User: A methionine sits in a loop of this target, a CheW-like domain-containing protein from Gammaproteobacteria incertae sedis, and an 86-residue minibinder is modelled against it.

Target: MQLLLFRIADQRYALDIKQVAEIAPLTRLSHLPQAPDYIAGVMNYRGEPVPVVDICHLATGSTCAKRMSTRTVLVNYPLTDGDIRVLGLLAEGATEILQRERDQFSDPGVVQPNAPYLGDVLNEAGEMIQLVDVDALLNDEVRAIIFTDRADVSGAS

Starting binder: NSIDFDSFRIEEGEFEDGIRYQLFLRLDGKLYLLHLTSDKEKALKYAKMFESGGFDEFYLEEELAQRFNEAFQNKDWDEVKKIYNQ

The predicted pose of the binder on its target:
């Protein structure tokens, strides 16, 4: 499996590249009212509004550093009705793709109830790399806020 | 397949969901991923823009972008690597 490596608070994490549509530079974001603080904003992607999650803020309460290696990772995010939306992730150190076998990962041996998106772990040269499950990043309430169809909202007025 | 520029490389790769292009910054024979896209023309456009010192469009931190662009234009590859690896 191909993995995009990134960092949160000097620890290494990985995404499955199958879910990645694009790795793009940082861009200015429009504020999204009423969203949780870890929603960094909305970007224009191919003429569509795309919500952007700051994964550092989600995990630690501190925002990503805006560095050369900090990227906007655009992922395909499945909704429960089978629809696929685009979601942006701000991620530090998103500069390397690694090829590894799924059987090299193991159960972390602990329950992380406040971070359900954290999965299995890989030991890489004495450092631990942990998988991030994109599908589990958001709960139902947040999905309803950030993926609201604009036509539906305007029809309510 | 790959396309090489003085300081950049574009690699065409077959991924499970189709063909994608990786744009790399080349420093001392090492490749640092800048961009991944299914749009080849977009990857080429970024490579050309970066060679002319367009990295400030990628950063919101003005001081860091200015340092990077100056280092890159002056071919100060040690400083470029230092900033990129921060």
């Amino acid at each position: 499996m191909q993995l995009l490596l990134f960092r949160i608070a000097d620890q290494r994490y990985a995404l499955d590249i199958k879910q990645v549509a694009e790795i793009a530079p940082l861009t200015r974001l429009s504020h999204l009212p009423q969203a949780p603080d870890y929603i960094a904003g909305v970007m224009n992607y191919r003429g569509e509004p795309v919500p952007v999650v700051d994964i550092c803020h989600l995990a630690t309460g501190s925002t990503c550093a805006k560095r050369m290696s900090t990227r906007t990772v655009l992922v395909n995010y499945p909704l429960t009705d089978g629809d696929i939306r685009v979601l942006g992730l701000l991620a530090e150190g998103a500069t390397e793709i690694l090829q590894r076998e799924r059987d090299q990962f193991s159960d972390p041996g602990v329950v992380q109830p406040n971070a359900p998106y954290l999965g299995d772990v890989l030991n890489e040269a004495g450092e631990m790399i942990q998988l991030v499950d994109v599908d589990a990043l958001l709960n139902d309430e947040v999905r309803a806020i950030i993926f609201t169809d604009r036509a539906d909202v305007s029809g309510a007025s | 397949n790959s396309i090489d520029f003085d300081s950049f490389r574009i690699e065409e790769g077959e991924f499970e969901d189709g063909i994608r292009y990786q744009l790399f910054l080349r420093l001392d024979g090492k490749l640092y991923l800048l961009h991944l896209t299914s749009d080849k023309e977009k990857a080429l456009k970024y490579a050309k823009m970066f060679e002319s010192g367009g990295f400030d469009e990628f950063y919101l931190e003005e001081e860091l972008a200015q340092r990077f662009n100056e280092a890159f234009q002056n071919k100060d590859w040690d400083e470029v690597k230092k900033i990129y690896n921060q």

How do they meet?

Advisor: That methionine, the target's M68, touches the binder's F55, Y59, F68 and Y84. The binder's fourth strand makes backbone hydrogen bonds with target I23 and T95. All structures and binding effects here come from a computer model's assessment of the interface, not from measurement.

User: Mutations are always in the binder, and each candidate is built on the incumbent, the best design so far. What about L34V with E61D? L34's backbone hydrogen-bonds to target R71, and loop residue E61 rests against target K66.

Advisor: Predicted binding is improved, so this becomes the incumbent. V34 keeps the backbone bond, D61 only grazes K66, and binder Y84 gains a hydrogen bond to R71. Valine suits strands, which may help, but neither mutation is isolated.

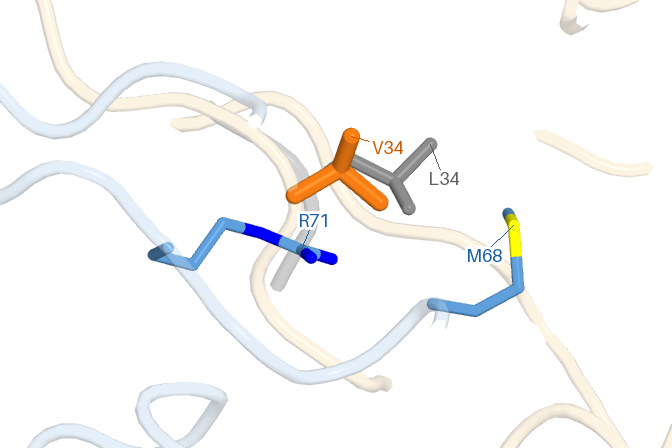
L34V near target M68 and R71, with the old side chain gray, the new one orange and target residues blue. Here and below, any dashes link polar atoms that lie close in one sampled model; the text counts only contacts that most of the models share.

User: And Y32K, L60I and Y84K? Y32 touches target T95, L60 touches R28 and K66, and helical Y84 touches M68 and R71.

Advisor: Predicted binding is sharply reduced. K32 still meets T95, but I60 keeps only R28, and K84 hardly reaches M68. Losing the ring beside the methionine is one plausible cause.

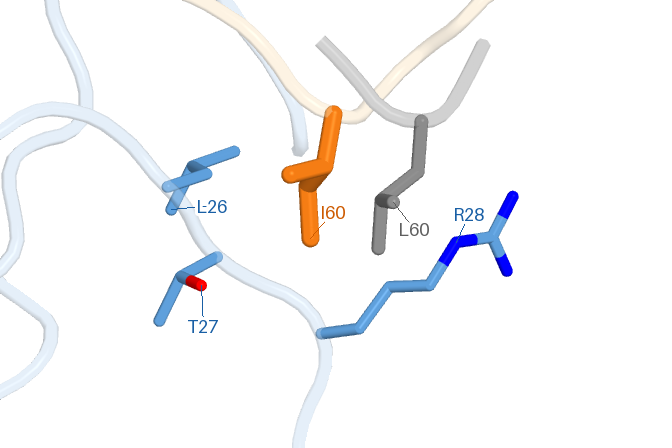
L60I by target L26, T27 and R28, with the old binder overlaid on the new pose.

User: What of L31V with Y59W? L31 has no lasting target contact, while loop residue Y59 lies against target M68.

Advisor: The pair reduces predicted binding. W59 still touches M68 and V31 makes no steady contact, but hydrogen bonds from binder R20 and L33 to the target disappear. The mutated residues' own contacts don't explain this.

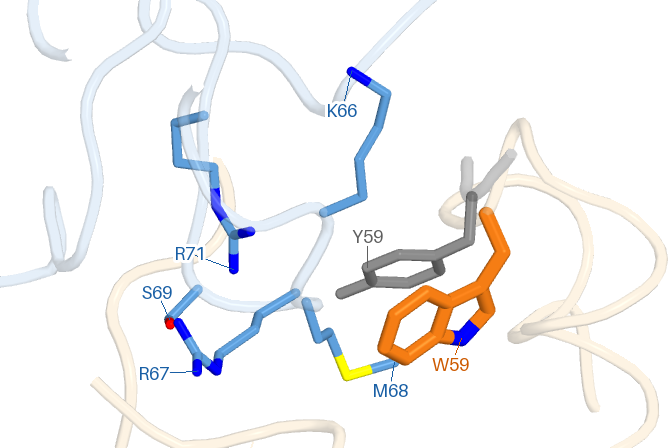
Y59W with target K66 through S69 and R71.

User: Suppose F55V and F58M replace the loop rings lying on target M68 and P25, respectively.

Advisor: Predicted binding is reduced. M58 stays on P25, but V55 scarcely meets M68, and binder L33 and Y84 lose their bonds to target R71. Valine may be too short to cover the methionine.

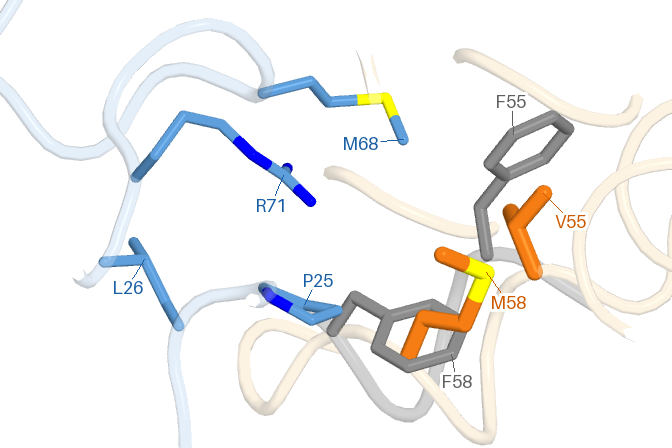
F58M and F55V with target P25, L26, M68 and R71.

User: How about F55T with Q86H? F55 touches target M68, and the terminal Q86 brushes R67 and S69.

Advisor: Here predicted binding is reduced. T55 has no steady contact and H86 only skims R67. Binder F50 now reaches M68 and Y84 bonds to S69, apparently without compensating.

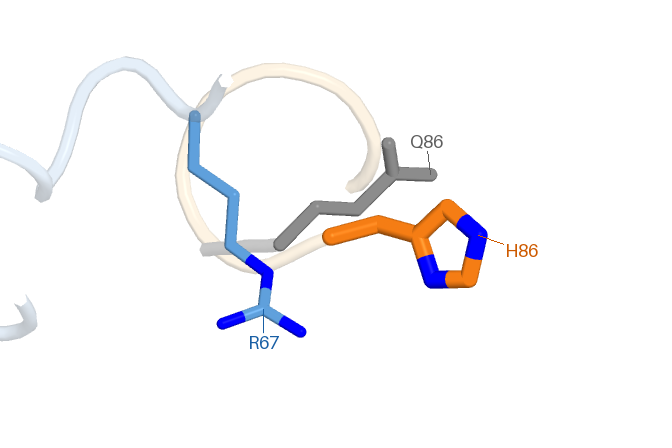
Q86H beside target R67, with the old binder overlaid on the new pose.

User: What does L64Y do? L64, in the second helix, leans on target R67.

Advisor: It improves predicted binding and is carried forward. Y64 lies against both R67 and M68 and hydrogen-bonds to M68's backbone, while binder Y59 shifts from M68 to T27 and R28. Tyrosine probably fits because it offers a broad ring and a hydroxyl together.

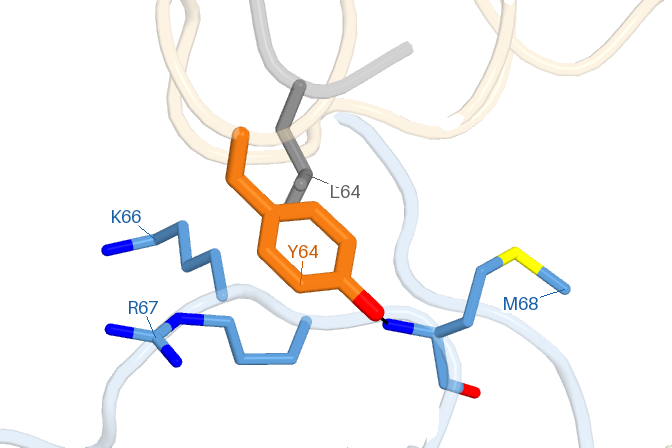
L64Y with target K66, R67 and M68.

User: Then F55Y with Y64N? Both old residues touch target M68, and Y64 also touches R67.

Advisor: The result is greatly reduced predicted binding. Y55 keeps M68, but N64 has no stable contact, and binder D61 loses its hydrogen bonds to target K66. Asparagine probably lacks the reach, though F55Y may contribute.

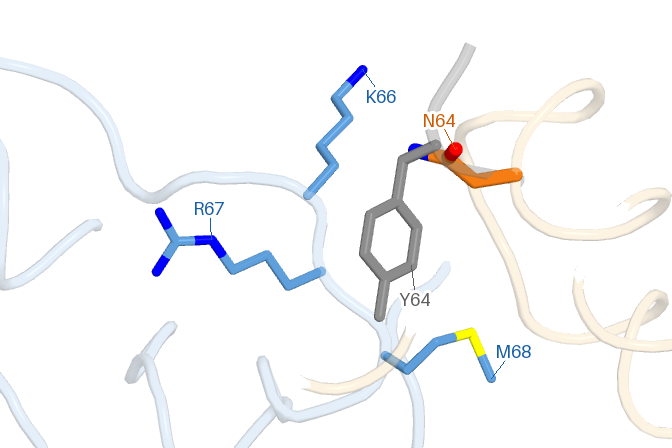
Y64N with target K66, R67 and M68.

User: And Y84K alone? Y84 now rests on target M68, S69 and T95.

Advisor: Predicted binding is heavily reduced. K84 merely brushes S69, and binder L60 and D61 lose contacts with the same target loop. A flexible, charged chain seems a poor substitute for a ring here, and it could account for the earlier Y84K candidate's drop.

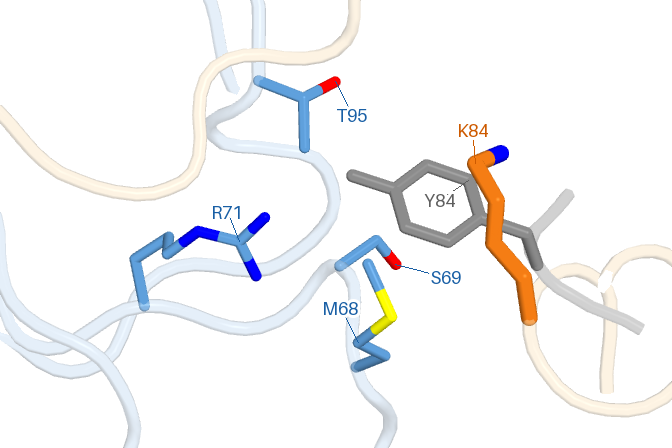
Y84K with target M68, S69, R71 and T95.

User: Consider L33Y, T37V and F58L. L33 pairs with target T95's backbone and touches T95 and I97, T37 touches E22, and F58 touches P25.

Advisor: Together they leave predicted binding much reduced. The three positions keep their partners, with Y33 adding I23 and L58 adding M68, but binder F15, Y32 and H35 each lose a contact. Tyrosine might crowd the strand, though these contacts don't settle the cause.

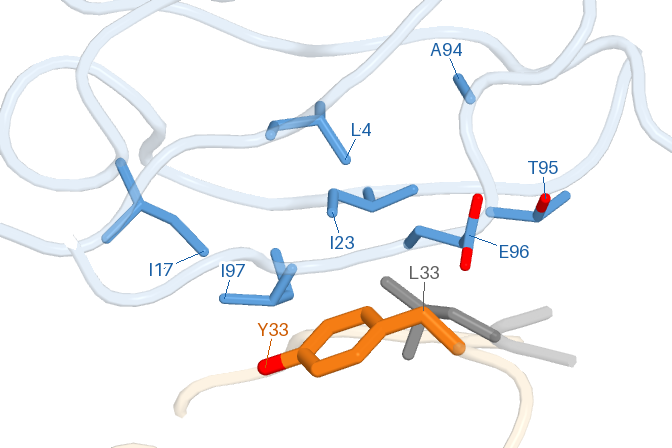
L33Y among target L4, I17, I23, T95 and I97.

User: What about E16Q, L33S and F58Y? E16 forms a salt bridge with target K18, L33 sits on T95 and I97, and F58 sits on P25.

Advisor: Predicted binding is strongly reduced. Q16 touches K18 without the salt bridge, S33 trades its T95 and I97 contacts for a backbone bond to R71, and Y58 moves to N44. Lost charge pairing and lost nonpolar cover could both matter.

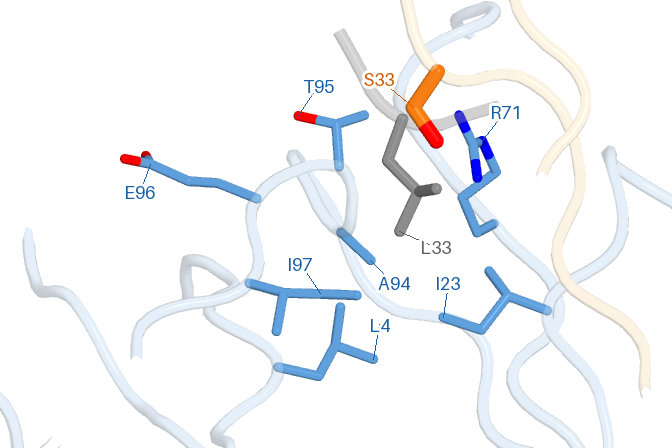
L33S with target I23, R71, T95 and I97.

User: And L36M with F68I? L36 touches target I17 and I23 and pairs with I23's backbone, while the binder's helical F68 touches the target's M68.

Advisor: Predicted binding is reduced by a wide margin. M36 keeps those contacts and adds V20, and I68 still meets M68, but binder Y59 and L60 lose packing. A changed fit around either side chain might be responsible.

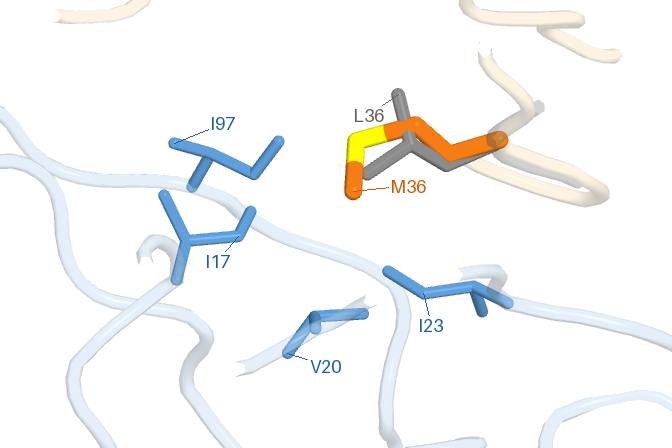
L36M with target I17, V20, I23 and I97.

User: What if L36H alone replaces that leucine on target I17 and I23?

Advisor: Predicted binding is reduced. H36 keeps the same partners, and binder K30 gains a salt bridge with target E96, but binder R20 loses its bond to target V20. A polar ring probably suits two isoleucines less well than leucine does.

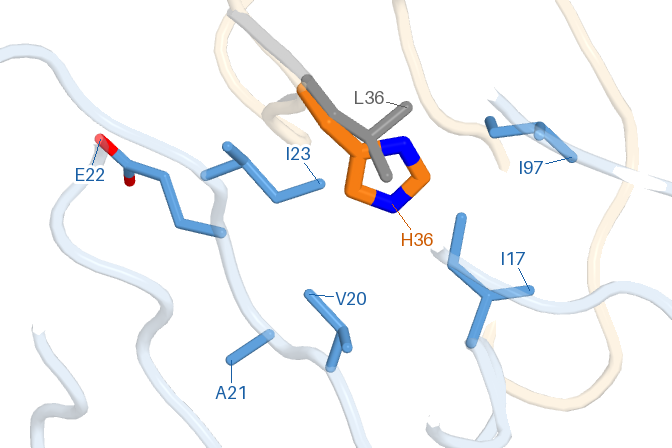
L36H with target I17, V20 through I23, and I97.

User: Take Y46A, L60F and F68R. Helical Y46 touches target P25, L60 spans K66 to M68, and F68 touches M68.

Advisor: This set reduces predicted binding substantially. A46 loses P25, F60 lies on T27, R28 and K66, and R68 still touches M68, although binder F55 no longer does. Thinner nonpolar cover on the proline and methionine is a likely explanation.

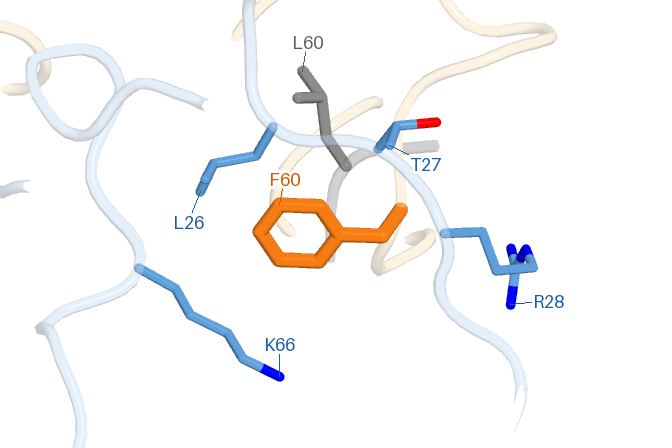
L60F by target L26, T27, R28 and K66, with the old binder overlaid on the new pose.

User: How do E16D, L33K and Y64K fare? The old residues meet target K18, T95 and I97, and R67 and M68, respectively.

Advisor: Predicted binding is far reduced. D16 loses the salt bridge, K33 keeps its packing but loses the backbone bond to T95, and K64 makes no lasting contact. Lysine may be unwelcome near both nonpolar I97 and positive R67, but the effects can't be separated.

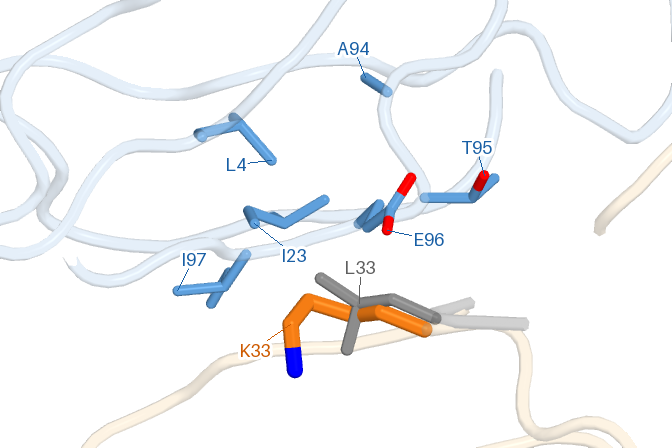
L33K with target L4, I23, T95 and I97.

User: And D17S, Y59D and Y84F? Binder D17 has no steady contact, Y59 touches target T27 and R28, and Y84 touches M68, S69 and T95.

Advisor: With these, predicted binding is improved, and all three join the incumbent. D59 keeps T27 and R28, pairs with L26's backbone and forms a salt bridge with K66. F84 retains its packing and makes a backbone bond to S69, while S17 stays clear. An acid plausibly suits this basic patch, though no mutation can take sole credit.

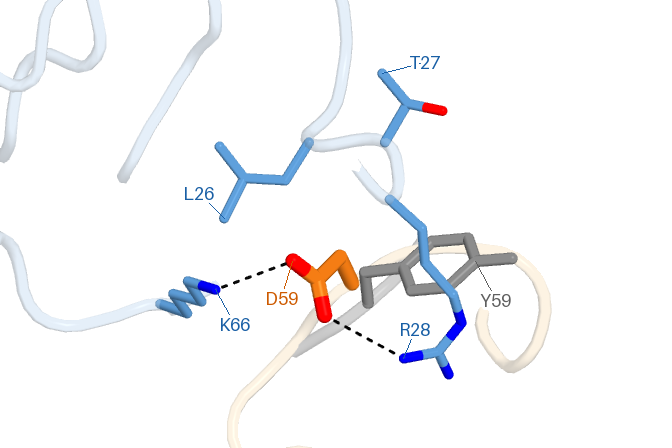
Y59D with target L26, T27, R28 and K66.

User: What about T37S with Y64I? T37 touches target E22, and Y64 lies on R67 and M68, bonding to the latter's backbone.

Advisor: Predicted binding is reduced. S37 keeps E22, but I64 only grazes M68, and binder L60 and D61 lose contacts with that loop. This fits a preference for tyrosine's ring and hydroxyl, although T37S isn't tested separately.

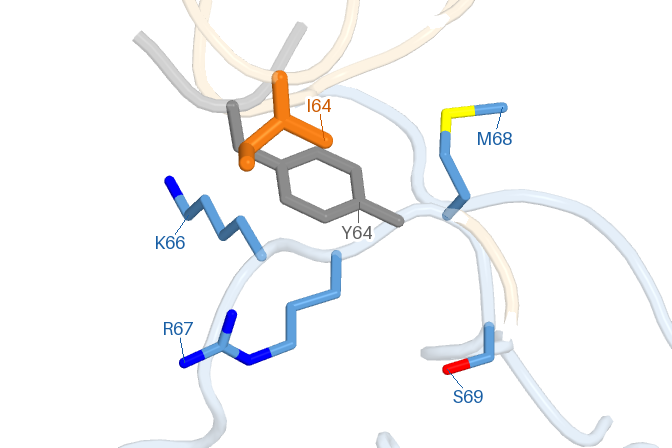
Y64I with target K66, R67, M68 and S69.

User: Which design comes out best, and what does this target want?

Advisor: The best carries D17S, L34V, Y59D, E61D, L64Y and Y84F. Its predicted binding is greatly improved over the start, and its interface is modelled with confidence.

Final binder: NSIDFDSFRIEEGEFESGIRYQLFLRLDGKLYLVHLTSDKEKALKYAKMFESGGFDEFDLDEEYAQRFNEAFQNKDWDEVKKIFNQ

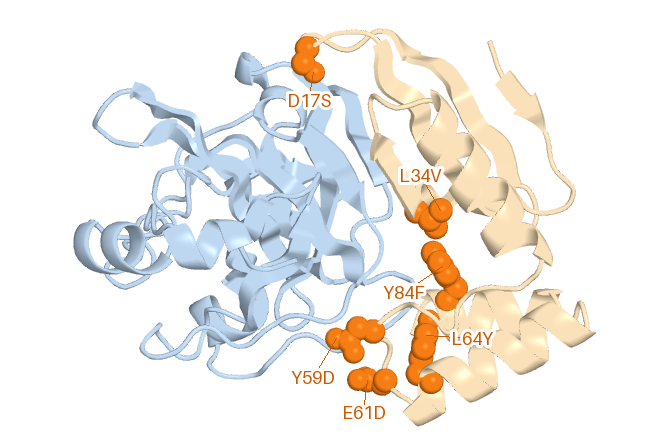
The whole final complex, with the target pale blue, the binder pale orange and side chains that differ from the start as orange spheres.

The predictions favor surrounding target M68 with the binder's F55, L60, Y64, F68 and an aromatic residue at 84. They also favor a strand whose backbone pairs with target T95 and I23, with leucines at 33 and 36 covering I97, I17 and I23. Single mutations support Y64, a ring at 84 and L36; the other preferences rest on combined mutations.

Around that core, the favored design lays Y46 and F58 on target P25, and pairs binder E16 with target K18, K42 with E22, and D59 with K66. The predictions argue against lysine at 84, histidine at 36 and, less certainly, small residues at 55 or replacing Y64 or L33.